Reading a minibinder's interface with a DUF3887 protein

The starting design is a 74-residue, two-helix minibinder that lies across strands and neighbouring helices of its target, a DUF3887 domain-containing protein from Bacillaceae.

Target: MKKYIIMMIITGLLILTGCNSNGGEEQEANGMNGTEENVNGEIEDDNGIDHEQAVAIAEEYISHLSQGDFEIAYDFFNEVMKAEIEVSELGDIWETLESQVGTYIDQDFNSTQEVENYKVVLINGLFDGADVVFTVTIDTNYEIAGFFVQ

Starting design: SESARDILRRLYIRQLQIFKEIRRAIIALEAARRRGDEEEEEEARRALRLLRRAQRQNYRQLQRVLEEAERRSQ

Computed backbone of the complex, before any changes:
């Protein structure tokens, strides 16, 4: 019987180590100062991605997965994602998730964050055996550039 | 000096690979149970535990990338 060995654990750690020497990109990270940017600074459009549109796409994507509409959900992917995964594999991922955490119940928006020219959307997923967090990454074409669930 | 975008892409790919391995381990577990093969069943269960640990490690790396990006935007 072939052994089920997780080879990626070691490689993943090495990759993060290389990222620590990123060269100190200059940044004008601004501290809060009386103008309470938090009230209107929650949303940033300076990376070219509208907050509400990105959230709507991410929520719609998860909703399609929850309904078993894997071909429709797959069409949300950009070409890079489509090169890495097939429709049937996306369906297999969802079914495997439900085998681990139970049947989907609902979802609830959590937060957004900008990473370079991506908008990262976090969505709480409620399943009858556990809760998860979906991380759906939206690119400047409003397509999905990444998908995490834990 | 890898960009945050490149790191995120690799983490997404790794997540997909881990899900594929979990699916294989579940299939192997069910097949071992049908045969009554206790040694293969335990091996598949051990593989699942390792794969779930890998998922958590990969997710922690995602969280670190997101946290670093948040600090740089401040």
């Amino acid at each position: 019987m072939k052994k089920y060995i997780i080879m990626m654990i070691i490689t993943g750690l090495l990759i993060l180590t290389g990222c620590n020497s990123n060269g100190g990109e200059e940044q004008e990270a601004n501290g809060m100062n009386g103008t309470e940017e938090n009230v209107n600074g929650e949303i940033e459009d300076d990376n070219g991605i509208d907050h509400e549109q990105a959230v709507a796409i991410a929520e719609e994507y998860i909703s399609h997965l929850s309904q078993g509409d894997f071909e429709i959900a797959y069409d949300f992917f950009n070409e890079v994602m489509k090169a890495e995964i097939e429709v049937s594999e996306l369906g297999d991922i969802w079914e495997t998730l439900e085998s681990q955490v139970g049947t989907y119940i609902d979802q609830d928006f959590n937060s957004t964050q900008e990473v370079e020219n991506y908008k990262v959307v976090l969505i709480n997923g409620l399943f009858d055996g556990a809760d998860v967090v979906f991380t759906v990454t939206i690119d400047t074409n409003y397509e999905i550039a990444g998908f995490f669930v834990q | 000096s890898e960009s945050a975008r490149d790191i995120l892409r690799r983490l997404y790919i790794r997540q997909l690979q881990i899900f594929k391995e979990i699916r294989r381990a579940i299939i192997a577990l069910e097949a071992a149970r049908r045969r009554g093969d206790e040694e293969e069943e335990e091996e598949a269960r051990r593989a699942l535990r390792l794969l779930r640990r890998a998922q958590r490690q990969n997710y922690r790396q995602l969280q670190r990338v997101l946290e670093e990006a948040e600090r740089r935007s401040q």

The binder's first helix sets Tyr12 against the target's strands and reaches the acidic target residues Glu89 and Asp92. Both helices meet target Phe148. Every structure and binding change here is computed, and none is measured. Replacements are always in the binder, and each variant is compared with the baseline, the best design so far.

1. Arg9 rests on target Val80, while Gln15 touches target Phe148 and hydrogen-bonds to the Val149 backbone. Which way does predicted affinity move with p.Arg9Val/p.Gln15Met? Downward. Val9 only grazes the target, and Met15 keeps the Phe148 contact but loses the hydrogen bond. Either loss could be responsible.

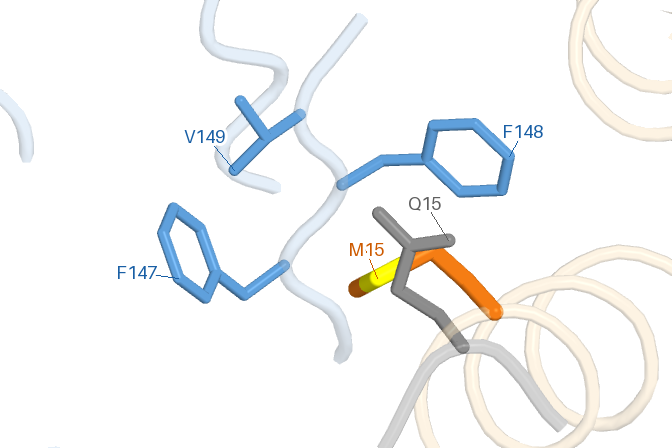
Here p.Gln15Met is shown near target Phe148 and Val149, with the old side chain gray, the new one orange and target residues blue. The close-ups each come from a single predicted structure, whose polar contacts are dashed; a bond that most other predictions lack is treated as absent in the text.

2. Gln61 lies against target Leu16. Would swapping the baseline for p.Gln61Leu improve predicted binding? No, it is a lateral change. The binder shifts and Leu61 meets target Cys19, apparently trading one contact for a comparable one.

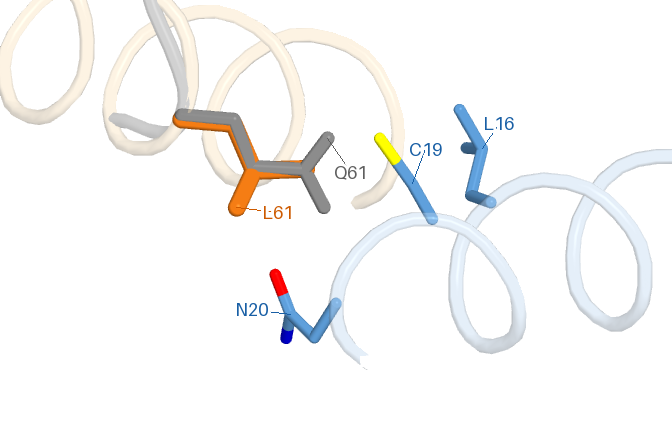
Target Leu16, Cys19 and Asn20 accompany p.Gln61Leu, with the old binder overlaid on the new pose.

3. Phe19 touches target Ile93, Thr96, Leu97 and Val149, while Glu70 brushes target Gln113. Does p.Phe19Leu/p.Glu70Arg hurt predicted binding? No, it actually helps, and both replacements enter the baseline. Leu19 keeps only target Ile93, while Arg70 lies against Gln113 and hydrogen-bonds to it. That bond or an easier fit for leucine may explain the gain, but their effects cannot be separated.

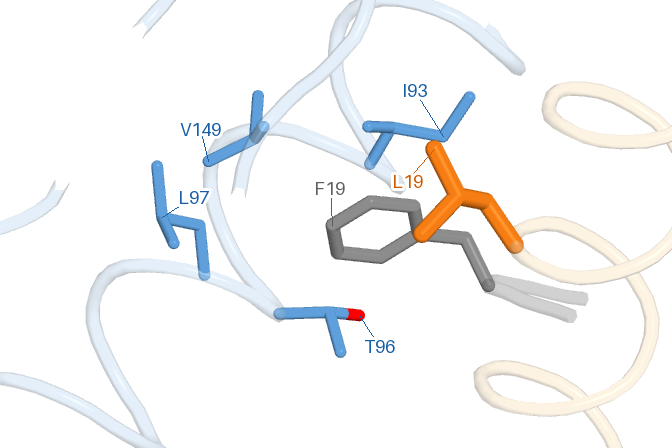
Target Ile93, Thr96, Leu97 and Val149 appear with p.Phe19Leu.

4. Ala4 makes a backbone hydrogen bond to target Glu116, and Leu11 touches target Phe148. Could you say whether p.Ala4Lys/p.Leu11Asp is favourable for predicted binding? It is strongly unfavourable. The binder can no longer be placed reliably. A carboxylate beside a hydrophobic ring is a plausible cause, though the longer lysine may contribute.

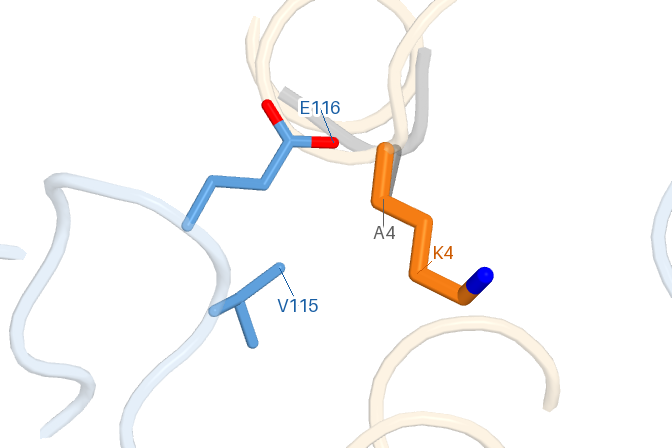
Target Val115 and Glu116 accompany p.Ala4Lys, with the variant overlaid on the earlier pose.

5. Glu43 has no lasting contact with the target. Is modelled binding enhanced by p.Glu43Tyr? No, it is essentially unaltered. Tyrosine finds no steady partner either, so its ring presumably has nothing to add.

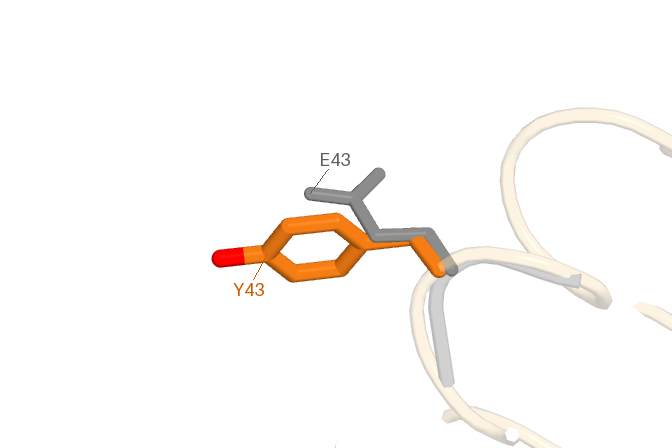
No target residue is near enough to draw with p.Glu43Tyr, shown with the old binder overlaid on the new pose.

6. Leu50 has no consistent target partner in this baseline. Where does predicted affinity go with p.Leu50Val? It stays about level. Valine just brushes target Met8, probably too lightly to matter.

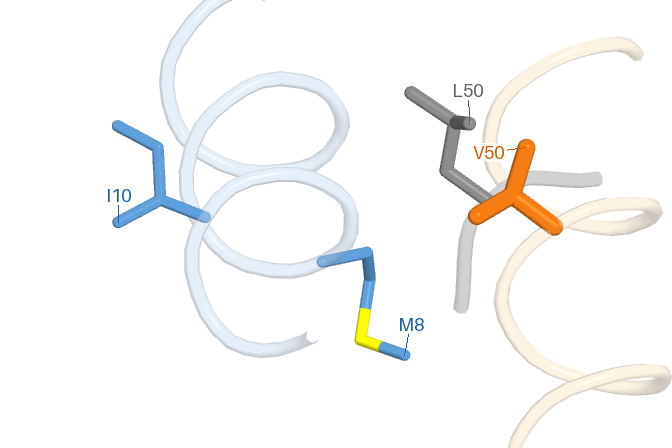
Target Met8 and Ile10 appear with p.Leu50Val.

7. Ile26 grazes target Thr96 and Gln100. Would adopting p.Ile26His improve expected binding? No, it is a sideways step. Histidine touches the same pair just as faintly, suggesting that its polar ring gains no useful hold.

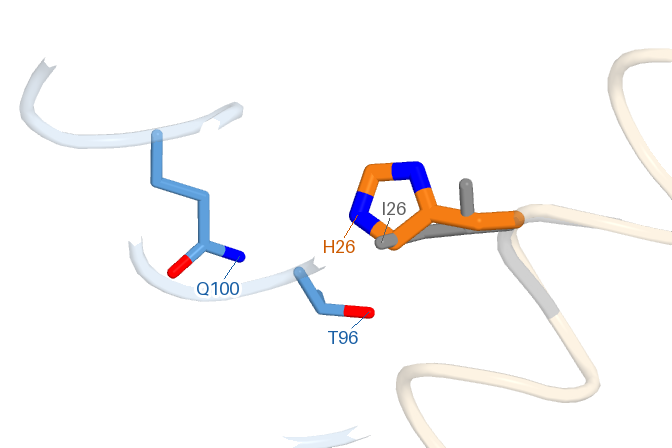
Target Thr96 and Gln100 accompany p.Ile26His, with the old binder overlaid on the new pose.

8. Leu62 sits against target Phe148. Does predicted binding suffer with p.Leu62His? No, it improves, and His62 joins the baseline. Histidine keeps that contact, and the binder resettles with its Ile13 against target Val80. A flat ring may suit the aromatic partner better, or the benefit may come from the altered seating.

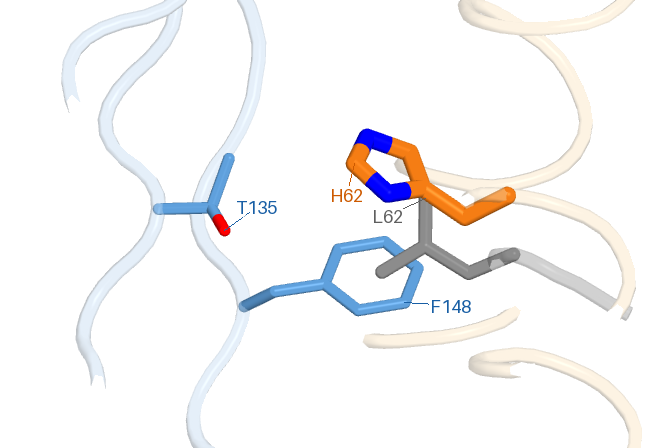
Target Thr135 and Phe148 appear with p.Leu62His.

9. Leu19 rests on target Ile93. Is p.Leu19Ile a favourable replacement? No, predicted binding is far worse. The binder shifts, yet Ile19 still touches Ile93, and binder Arg5 even gains a hydrogen bond to target Asn117. The contacts do not explain the drop, though branching next to the backbone may fit this helical position poorly.

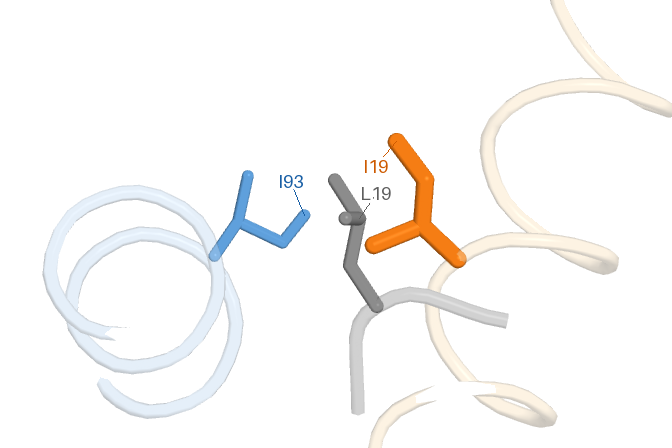
Target Ile93 appears with p.Leu19Ile.

10. Leu11 now only skims target Phe148, and Gln55 skims target Val149. Is predicted binding enhanced by p.Leu11Ile/p.Gln55Met? No, it is diminished. Ile11 meets Phe148 more fully, while Met55 has no steady partner. Isoleucine's lower helix preference or the loss of glutamine's amide could outweigh the added packing.

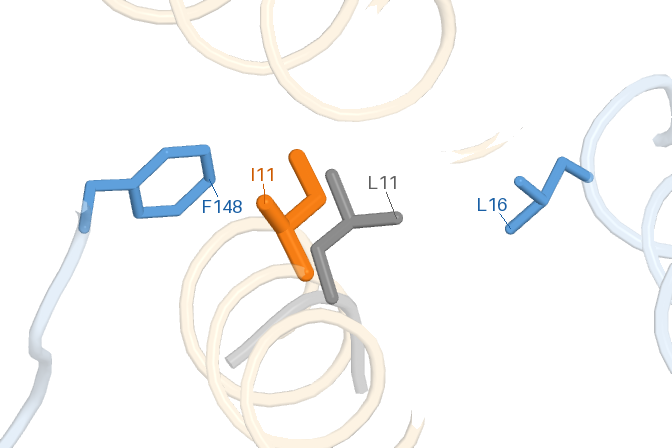
Target Leu16 and Phe148 appear with p.Leu11Ile.

11. The binder's Leu16 nestles against target Met81 and Ile85, and Gln55 lightly touches target Val149. Which way does computed affinity move with p.Leu16Lys/p.Gln55Leu? Sharply downward. No dependable bound arrangement emerges. Putting a charge against a hydrophobic patch is a likely cost, although the replacement at 55 may share the blame.

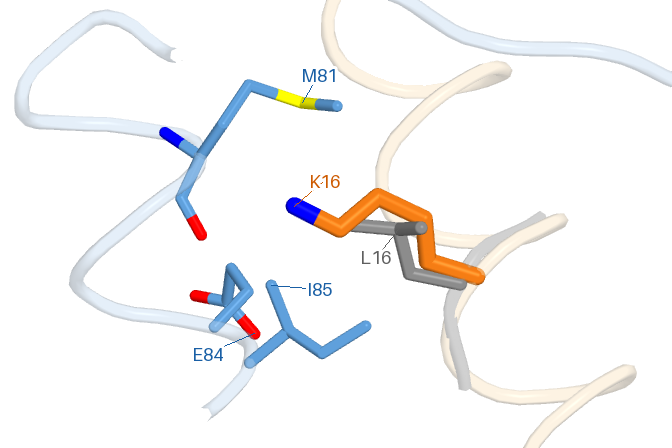
Target Met81, Glu84 and Ile85 accompany p.Leu16Lys, with the variant overlaid on the earlier pose.

12. Tyr12 covers target Thr137, Ala145, Gly146 and Phe148, and hydrogen-bonds to Thr137. Would trading the baseline for p.Tyr12Thr improve predicted binding? No, it is a severe setback. The binder's placement becomes uncertain. Threonine also has a hydroxyl, but is probably too short to reach the same partner or fill the space over the target's small alanine and glycine.

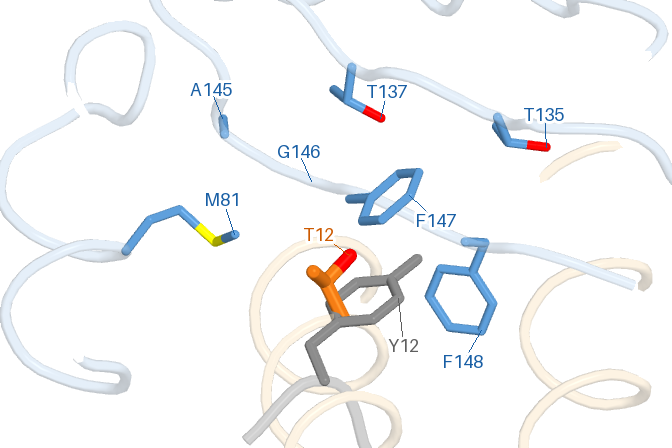
Target residues including Thr137, Ala145, Gly146 and Phe148 appear with p.Tyr12Thr.

13. Glu21 scarcely reaches target Ile5. Before p.Glu21Gln goes on an order sheet, is it expected to hurt binding? No, it is essentially neutral. Glutamine makes no lasting contact, and the lost charge seems to matter little.

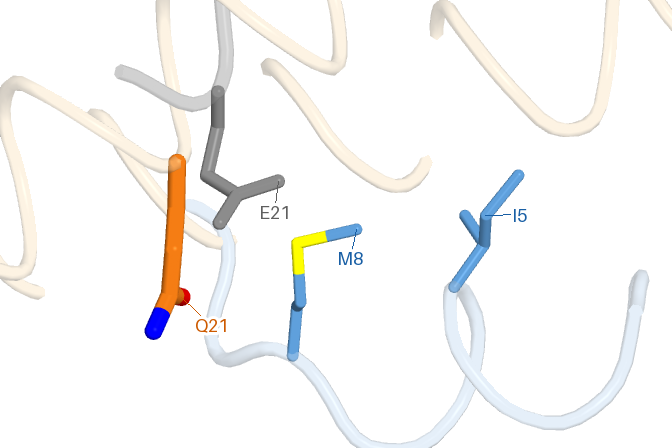
Target Ile5 and Met8 appear with p.Glu21Gln.

14. Arg23 lies against target Asp92 and forms a salt bridge with it. Would you call p.Arg23His favourable for predicted binding? Yes, it is, and the baseline takes it up. His23 still touches Asp92 but exchanges the bridge for a hydrogen bond to target Thr96. Binder Ile26 now meets target Gln100, and binder Gln55 hydrogen-bonds to the target's Val149 backbone. The compact ring may permit a fit worth more than the charge pair.

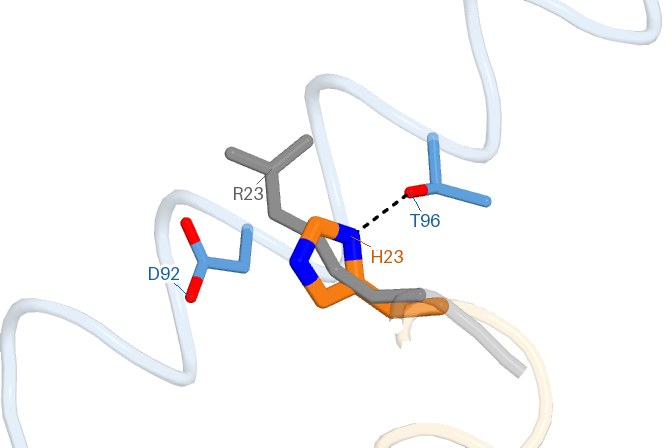
Target Asp92 and Thr96 appear with p.Arg23His.

15. Tyr12 still spans target Ala145, Gly146 and Phe148 and bonds to Thr137, while Ala69 touches target Val115. Does p.Tyr12Leu/p.Ala69Val enhance modelled binding? No, it greatly diminishes it. Val69 keeps its partner, but Leu12 loses the hydrogen bond and the Ala145 contact, and binder Leu66 loses its backbone bond to target Gln113 and its packing with Val120. Given the threonine variant, losing tyrosine seems the likelier cause, though valine is not tested alone.

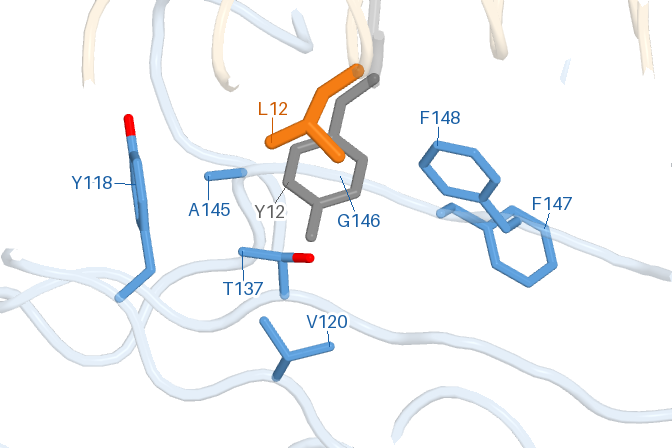
Target residues including Thr137, Ala145, Gly146 and Phe148 appear with p.Tyr12Leu.

16. Arg70 by now only brushes target Gln113. Where does expected affinity move with p.Arg70Tyr? Essentially nowhere. Tyrosine's touch is equally light, which suggests that this baseline does not depend on arginine here.

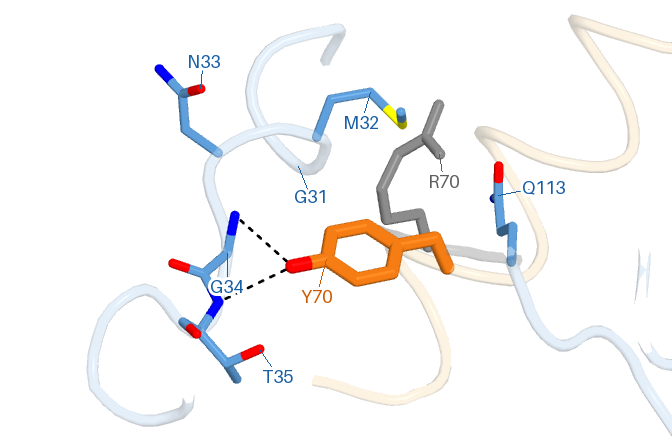
Target Gln113 and Gly31 through Thr35 accompany p.Arg70Tyr, with the old binder overlaid on the new pose.

17. Leu8 leans on target Val115 and Tyr118, while Arg72 has no regular target partner. Would switching to p.Leu8Met/p.Arg72Leu improve predicted binding? No, it comes out about even. Met8 keeps both partners and Leu72 remains unengaged, although binder Ala4 and Leu66 lose some packing. Methionine appears to be an adequate hydrophobic substitute.

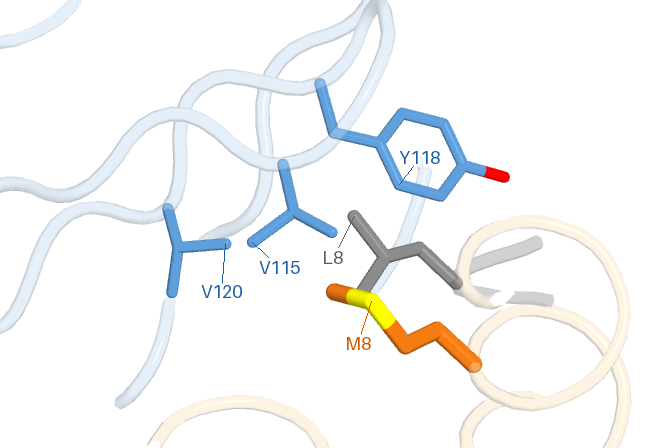
Target Val115, Tyr118 and Val120 appear with p.Leu8Met.

18. His23 touches target Asp92 and hydrogen-bonds to Thr96, while Arg35 makes no persistent target contact. Does p.His23Arg/p.Arg35Ser hurt? Yes, predicted binding suffers. The salt bridge to Asp92 returns, but the Thr96 bond goes, as does binder Gln55's bond to target Val149. This mirrors variant 14 and points to position 23, without excluding an effect of serine.

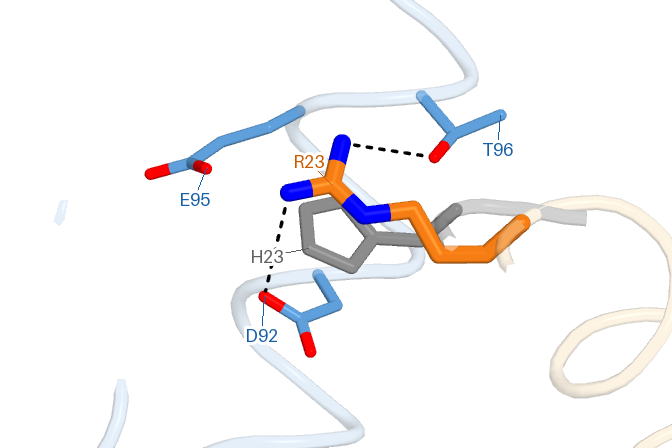
Target Asp92, Glu95 and Thr96 appear with p.His23Arg.

19. Arg46 has no stable hold on the target. Could you say whether p.Arg46Lys favours predicted binding? It is neither favourable nor harmful. Lysine keeps the charge and also stays unengaged, so the interface probably feels little difference.

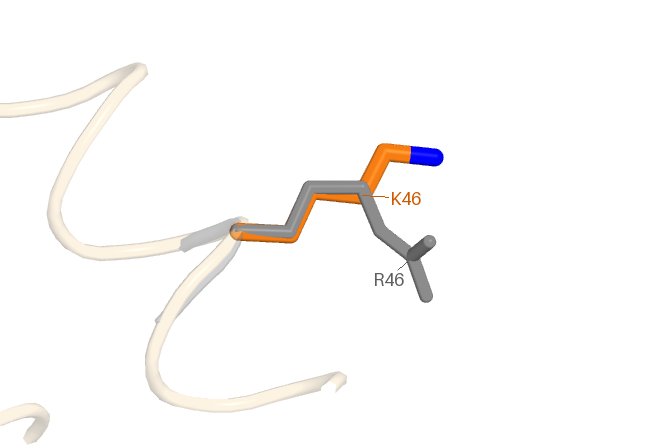
No target residue is near enough to draw with p.Arg46Lys, shown with the old binder overlaid on the new pose.

The best design is variant 14, which carries p.Phe19Leu/p.Arg23His/p.Leu62His/p.Glu70Arg. Its interface is confidently modelled, and its predicted binding is far better than the starting design's.

Final design: SESARDILRRLYIRQLQILKEIHRAIIALEAARRRGDEEEEEEARRALRLLRRAQRQNYRQHQRVLEEARRRSQ

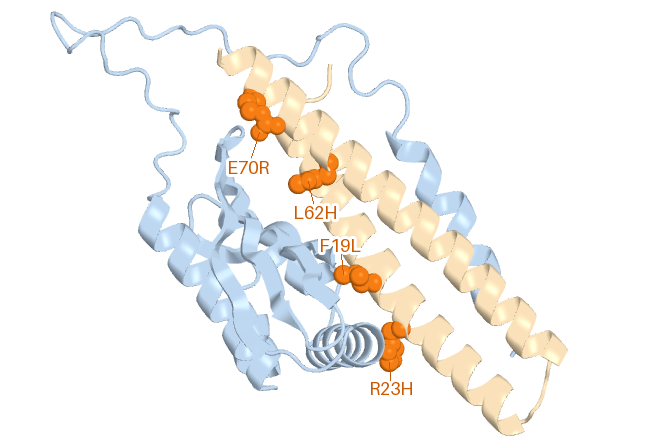
The final complex shows the target in pale blue and the binder in pale orange, with side chains that differ from the start as orange spheres.

So what does this target want? The predictions favour tyrosine at binder position 12, with its ring over the target's strands and a hydrogen bond to Thr137. Around it they favour hydrophobic side chains: leucine or methionine at 8 against target Val115 and Tyr118, leucine at 16 against target Met81 and Ile85, and leucine at 19 against target Ile93. Histidine is preferred to leucine at 62, beside target Phe148, and to arginine at 23, beside target Asp92 and Thr96. The best model also keeps binder Gln15 and Gln55 by target Phe148 and Val149, and pairs binder Lys20 and Arg24 with target Glu89, though no variant tests those salt bridges.

The predictions argue against a smaller residue at 12 and against isoleucine at 19. With less certainty, because the replacements come in pairs, they discourage charge at 11 or 16 and hydrophobic substitutes for the two glutamines. The replacements tried at loosely engaged positions such as 21, 43, 46 and 50 offer no predicted gain.